# A minibinder against a carboxymuconolactone decarboxylase family protein

The target was a carboxymuconolactone decarboxylase family protein from Actinomycetes.

Target sequence: MSRIDIPQSIDEAPVASQPVLKEVNIRLGMLPNVFRLLSNSPTVLKGVVDLQNTLSRVLDANTRHALAMGVTEINGCNYCRTAHSFVAANVGKLSLDEIHLNQAGDSSDPKRAAAVKFGRKVTELRGKVSDEDLQEVRAAGYTDAEVLEIVAFSVQTLMTNFINNLADTDVDFPSVEPTAA

Starting binder: NKENEEKREEIRELIEVLKNILEQIKEAIKDIRKEKPGSPEWEVSIKYLPFLIKRAQETAEEIKEVIKKL

All structures and binding outcomes described here were computed, and none was measured.

## The second helix and the target's Met30, Phe86 and C-terminal loop

The first trial made the swap P50E in the binder's second helix, where Pro50 had no steady contact with the target. The variant was flagged as probably binding far more tightly than the starting design, and it became the working design. Glu50 found no steady partner either, and the binder's Pro40 lost its contact with the target's Leu96, so the contacts did not explain the gain. Proline lacks the backbone NH that helical hydrogen bonding requires, and replacing it may have steadied the helix.

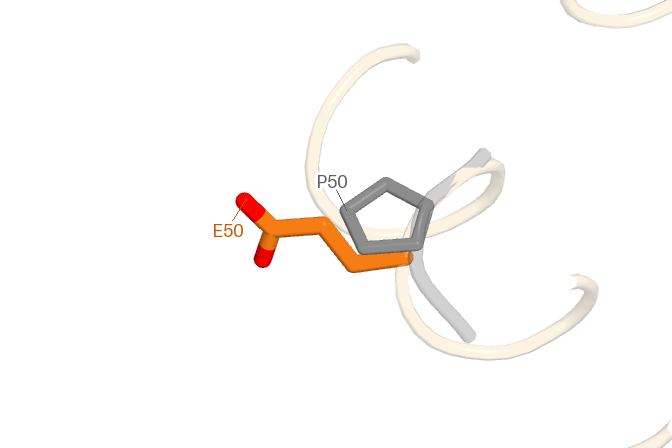
Close-up of P50E, with the old side chain in gray and the new one in orange; target residues are blue in the close-ups, but none lies near enough to be drawn here. The close-ups each come from a single predicted structure, whose polar contacts are dashed; the text follows the consensus of the predictions, so the two can differ.

The next trial, K47Q, replaced a lysine that hydrogen-bonded to the backbone of the target's Ser175 and Glu177. Binding was expected to be on par with that of the working design, which stayed unchanged. Gln47 only grazed Ser175, while the binder's Glu16 gained contact with the target's Ile26 and its Arg55 bonded to the backbone of the target's Gly29. Either the lysine's bonds were worth little or these gains offset them.

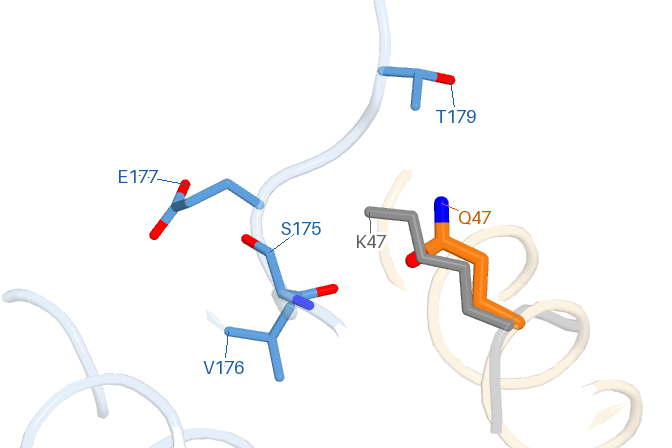
Close-up of K47Q with the target's Ser175, Val176, Glu177 and Thr179.

F51H altered a phenylalanine that lay against the target's Met30, Phe86 and Pro174. The binder with this swap was predicted to underperform the working design by a wide margin and was set aside. His51 retained only the contact with Pro174. Its smaller, more polar ring was probably a poor substitute for phenylalanine among these nonpolar side chains.

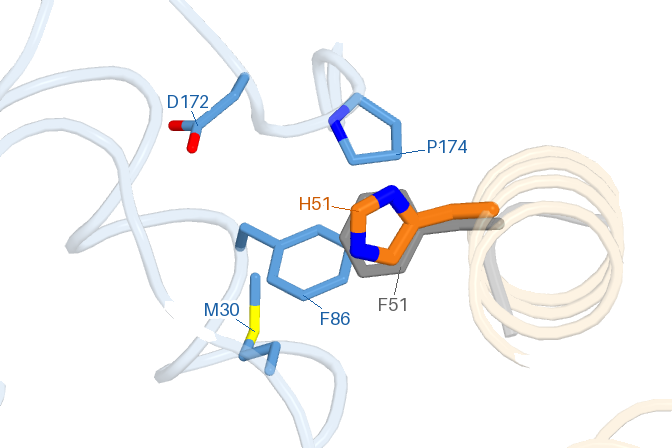
Close-up of F51H with the target's Met30, Phe86, Asp172 and Pro174.

## Around the target's Ile26 and the neighboring surface

In the binder's first helix, E16L replaced a glutamate that made only glancing contact with the target's Ile26. Predicted binding after the swap was stronger, and Leu16 entered the working design. The leucine rested against Ile26, probably covering its hydrocarbon surface better than a charged side chain that prefers water.

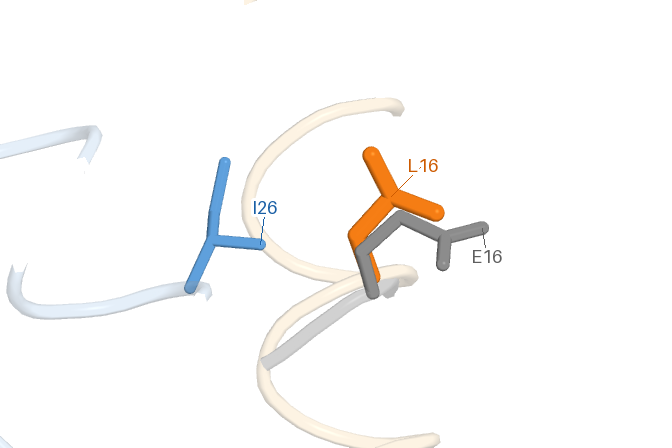
Close-up of E16L with the target's Ile26.

The following trial combined L16K, Q24R, V44K and Y48L. The binder's Leu16 had touched the target's Ile26, and Gln24 had hydrogen-bonded to the backbone of Leu28. Its Val44 had met the target's Leu96 and Val176, and Tyr48 had met Phe86 and Asn90. In the presence of these swaps, modelled binding appeared greatly diminished, and none was kept. The complex could not be placed reliably, leaving no new contacts to interpret. Charging nonpolar contact sites and removing an aromatic ring were plausible costs, but no single swap could be blamed.

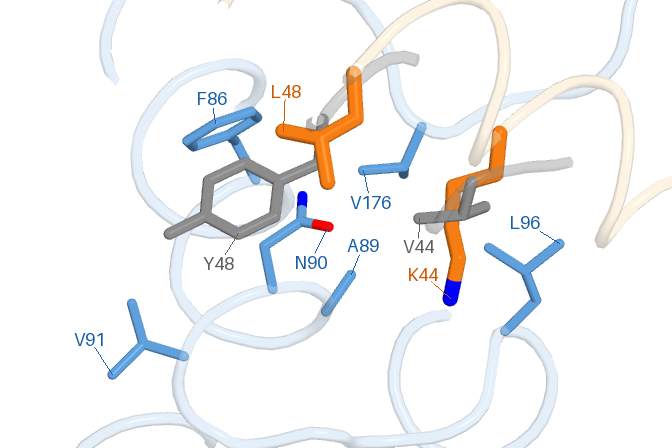
Close-up of Y48L and V44K with the target's Phe86, Ala89, Asn90, Val91, Leu96 and Val176.

L16N changed only the leucine lying against the target's Ile26. In this variant the predicted interaction was weakened, so Leu16 stayed. Asn16 still touched Ile26, but offered a polar amide to a side chain that cannot form hydrogen bonds. Leucine had now fared better than both glutamate and asparagine, suggesting that nonpolar character mattered here more than contact alone.

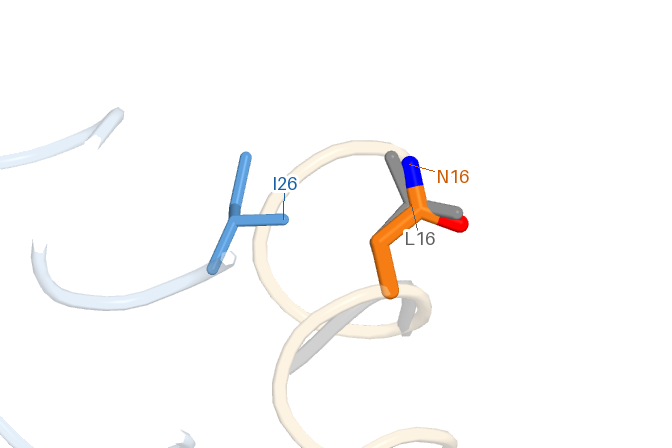
Close-up of L16N with the target's Ile26.

V17N replaced a valine nestled against the target's Asn25, Ile26 and Gly29. It was flagged as probably binding far more loosely than the working design and was dropped. Asn17 bonded to the backbone of Asn25 and still touched Ile26, but no longer met Gly29. The binder's Leu16 also lost Ile26, and the salt bridge to the target's Lys22 passed from its Glu13 to its Glu10. Its Pro40 and Glu43 gained contacts near the target's C-terminus. These scattered changes suggested that the binder had shifted, with new bonds failing to repay the loss of a close nonpolar fit.

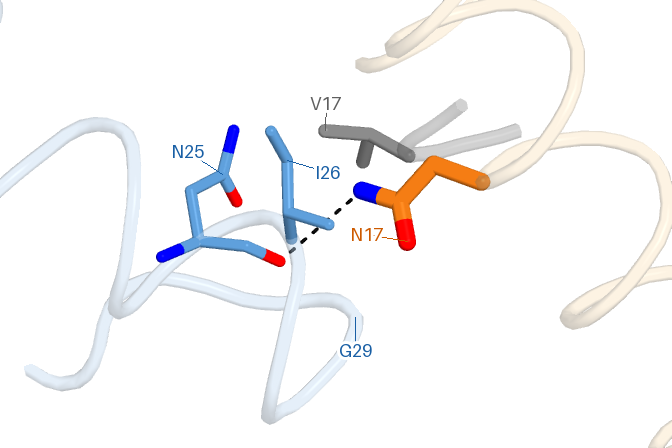
Close-up of V17N with the target's Asn25, Ile26 and Gly29.

One helical turn along, I21Y replaced an isoleucine that lay against the target's Gly29. Binding was expected to be much weaker than the working design's, and Ile21 was retained. Tyr21 kept the contact and added a hydrogen bond to the Gly29 backbone, while the binder's Lys69 paired with the target's Asp11. However, the binder's Glu13 lost its salt bridge to the target's Lys22, and its Leu16 and Asn20 lost their respective contact and hydrogen bond with Ile26. Glycine lets a partner approach closely, and the bulky ring may have pushed the helix out of that position.

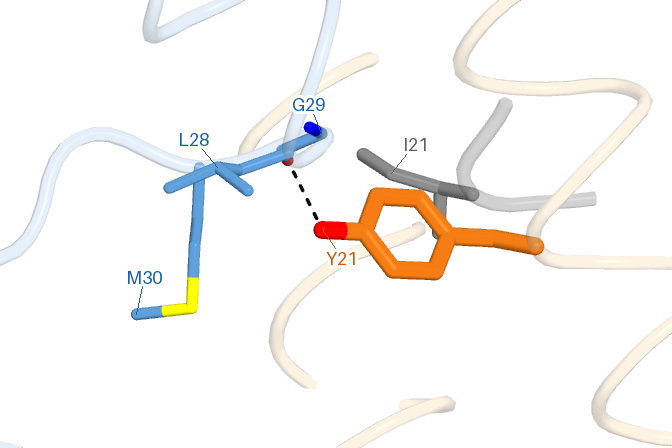
Close-up of I21Y with the target's Leu28, Gly29 and Met30.

## The faces of both binder helices

Another trial joined I21E, Q24L, K47R and Y48T. The binder's Ile21 had touched the target's Gly29, and Tyr48 had touched Phe86 and Asn90. Its Gln24 had bonded to the target backbone at Leu28, and Lys47 at Ser175 and Glu177. This binder was predicted to fall far short of the working design and was discarded. No dependable arrangement of the complex emerged. Like the earlier combination, it had lost both Gln24 and Tyr48, which hinted at their value without isolating either.

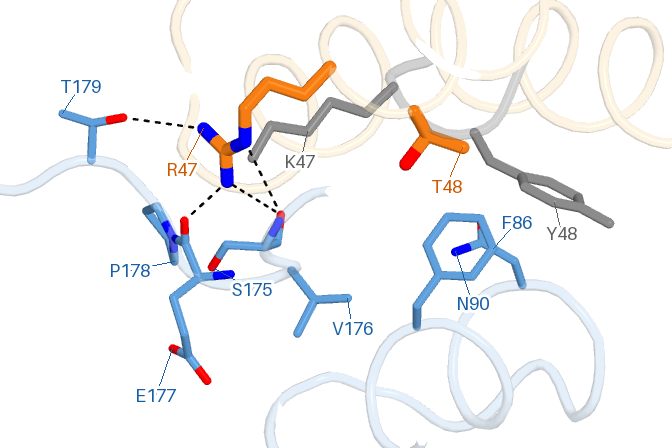
Close-up of K47R and Y48T with the target's Phe86, Asn90 and Ser175 through Thr179.

F51T returned to the phenylalanine that met the target's Met30, Phe86 and Pro174. Computed binding after this swap was much weaker, and Phe51 remained. Thr51 merely brushed Pro174. The binder's Lys47 traded its backbone bonds for contact with Pro174, and its Val44 lost the target's Leu96, although its Pro40 gained Leu96 and Pro178. Together with the histidine result, this suggested that the site needed a large nonpolar side chain to span it.

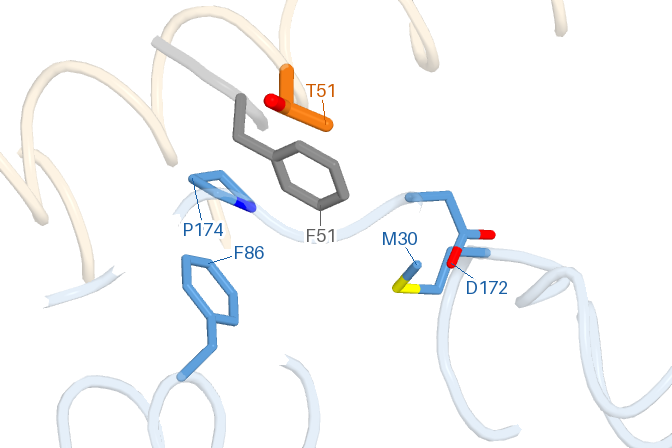
Close-up of F51T with the target's Met30, Phe86, Asp172 and Pro174.

## Charged residues at the rim

E10D shortened a binder glutamate that sat near the like charge of the target's Asp11. In its presence, modelled binding appeared unaffected, and the working design kept Glu10. Asp10 formed a salt bridge with the target's Lys22 and was no longer close to Asp11. Water probably screened these charges enough to make the seemingly better pairing of little value.

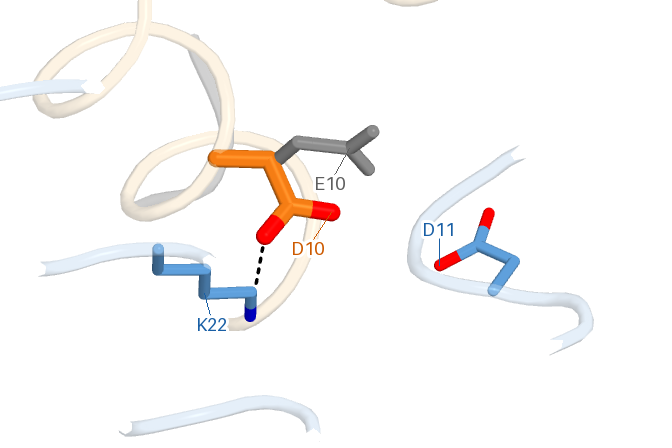
Close-up of E10D with the target's Asp11 and Lys22.

K47H revisited the lysine bonded to the backbone of the target's Ser175 and Glu177. In this variant the predicted interaction was preserved, and the working design again stood. His47 made no lasting contact with the target. Since both glutamine and histidine gave up the lysine's bonds without evident cost, those bonds probably contributed little.

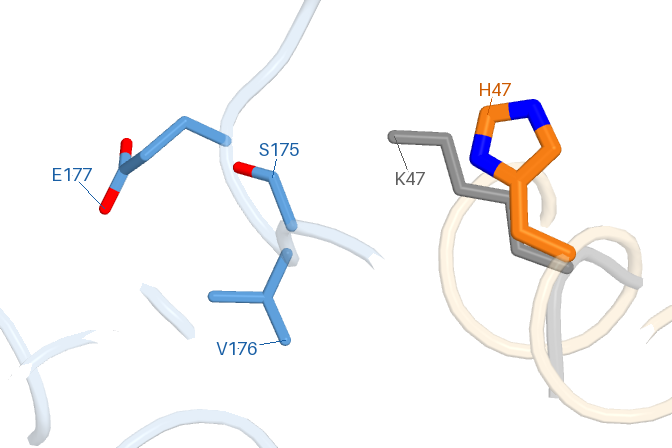
Close-up of K47H with the target's Ser175, Val176 and Glu177.

## Around the target's Asn90 and Leu96

E13D, E41D, V44N and R55N were tried together. The binder's Glu13 had formed a salt bridge with the target's Lys22 and touched Ile26, while Glu41 had no steady partner. Its Val44 had lain against the target's Leu96 and Val176, and Arg55 had touched Met30 and bonded to the Gly29 backbone. The combination was flagged as probably tighter than the working design, and all its swaps were carried forward.

Asp13 kept Ile26 but lost the salt bridge, and Asn55 only skimmed Met30. Asp41 gained a hydrogen bond to the Leu96 backbone, while Asn44 bonded to the target's Asn90 and still touched Val176. These short polar side chains may have anchored this end of the helix, though the gain could not be assigned to any one swap.

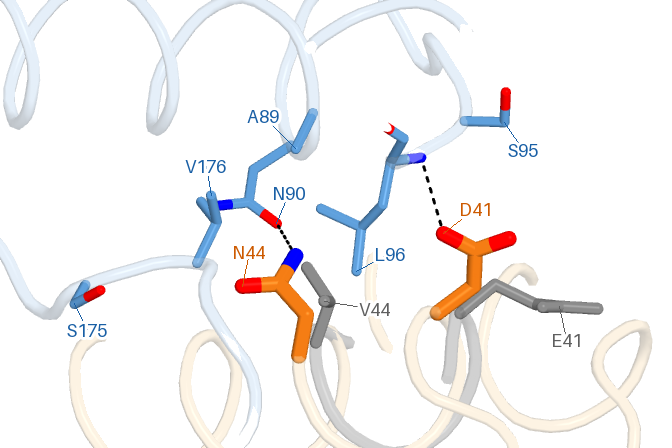
Close-up of V44N and E41D with the target's Ala89, Asn90, Ser95, Leu96, Ser175 and Val176.

The next trial combined Q24R, D31E, P40A and N44Q. The binder's Gln24 had bonded to the target's Leu28 backbone, and Asp31 had lain against Lys93 in a salt bridge. Its Pro40 had touched the target's Pro178, and Asn44 had engaged Asn90 and Val176. Binding was expected to be weaker than the working design's, and the swaps were not adopted. Arg24, Glu31 and Gln44 reproduced their predecessors' contacts, and the binder's Lys47 gained the target's Pro174. But Ala40 had no steady contact, and the binder's Asp41 lost its bond to Leu96. Those losses, or the greater flexibility of the longer side chains, might have accounted for the decline.

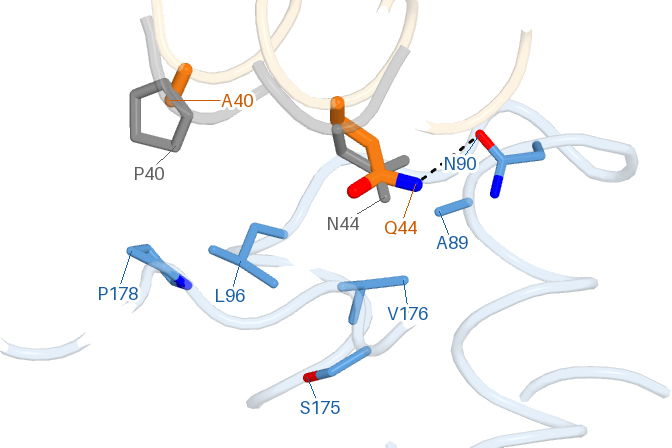
Close-up of N44Q and P40A with the target's Ala89, Asn90, Leu96, Ser175, Val176 and Pro178.

N44F replaced the asparagine that bonded to the target's Asn90 and touched Val176. The binder with this swap was predicted to underperform the working design badly, so Asn44 stayed. Phe44 reached the target's Phe86, Ala89, Asn90 and Val176, but could not form the hydrogen bond. The binder's Asp41 also lost its bond to Leu96, and its Asp31 lost close packing with the target's Lys93. Despite touching more of the target, the ring was probably too large for a site that had accommodated valine and asparagine.

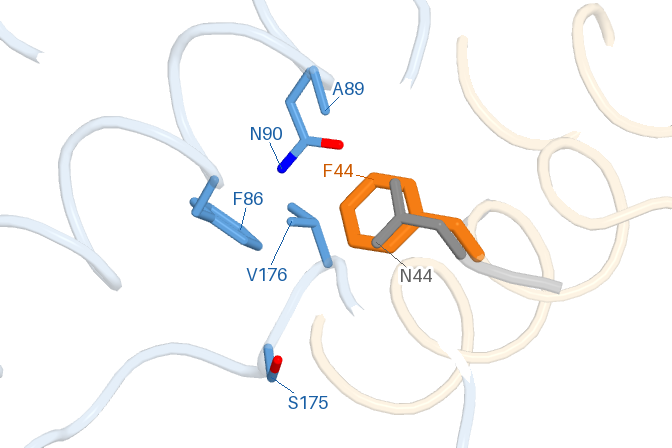
Close-up of N44F with the target's Phe86, Ala89, Asn90, Ser175 and Val176.

## What the target wants from a binder

The best design carried E13D, E16L, E41D, V44N, P50E and R55N. Its interface was modelled with confidence, and it was predicted to bind far better than the starting design.

Final binder: NKENEEKREEIRDLILVLKNILEQIKEAIKDIRKEKPGSPDWENSIKYLEFLIKNAQETAEEIKEVIKKL

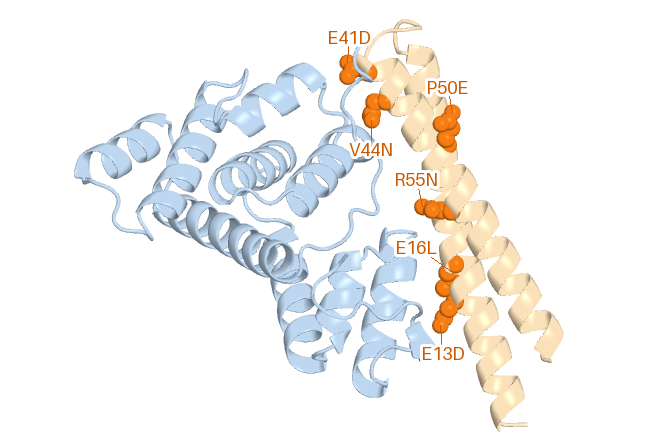
The whole final complex, with the target in pale blue, the binder in pale orange and the side chains that differ from the start as orange spheres.

On the binder's first helix, the predictions favored aliphatic side chains of modest size, with Leu16, Val17 and Ile21 covering the target's Ile26 and Gly29. The binder's Asn20 and Gln24 bonded to the adjoining target backbone, though neither was tested alone. On the second helix, they favored Phe51 against the target's Met30, Phe86 and Pro174, and glutamate over proline at position 50. A compact residue suited binder position 44, with Asn44 and Asp41 supported only as part of a combination. Tyr48 was present in every design that improved, but its role was never isolated.

The predictions argued against polar replacements at binder positions 16, 17 and 51, and against bulky rings at 21 and 44. Positions 10 and 47 tolerated the single swaps tried. An added hydrogen bond or a broader contact was no advantage in these models when it came with the loss of neighboring interactions.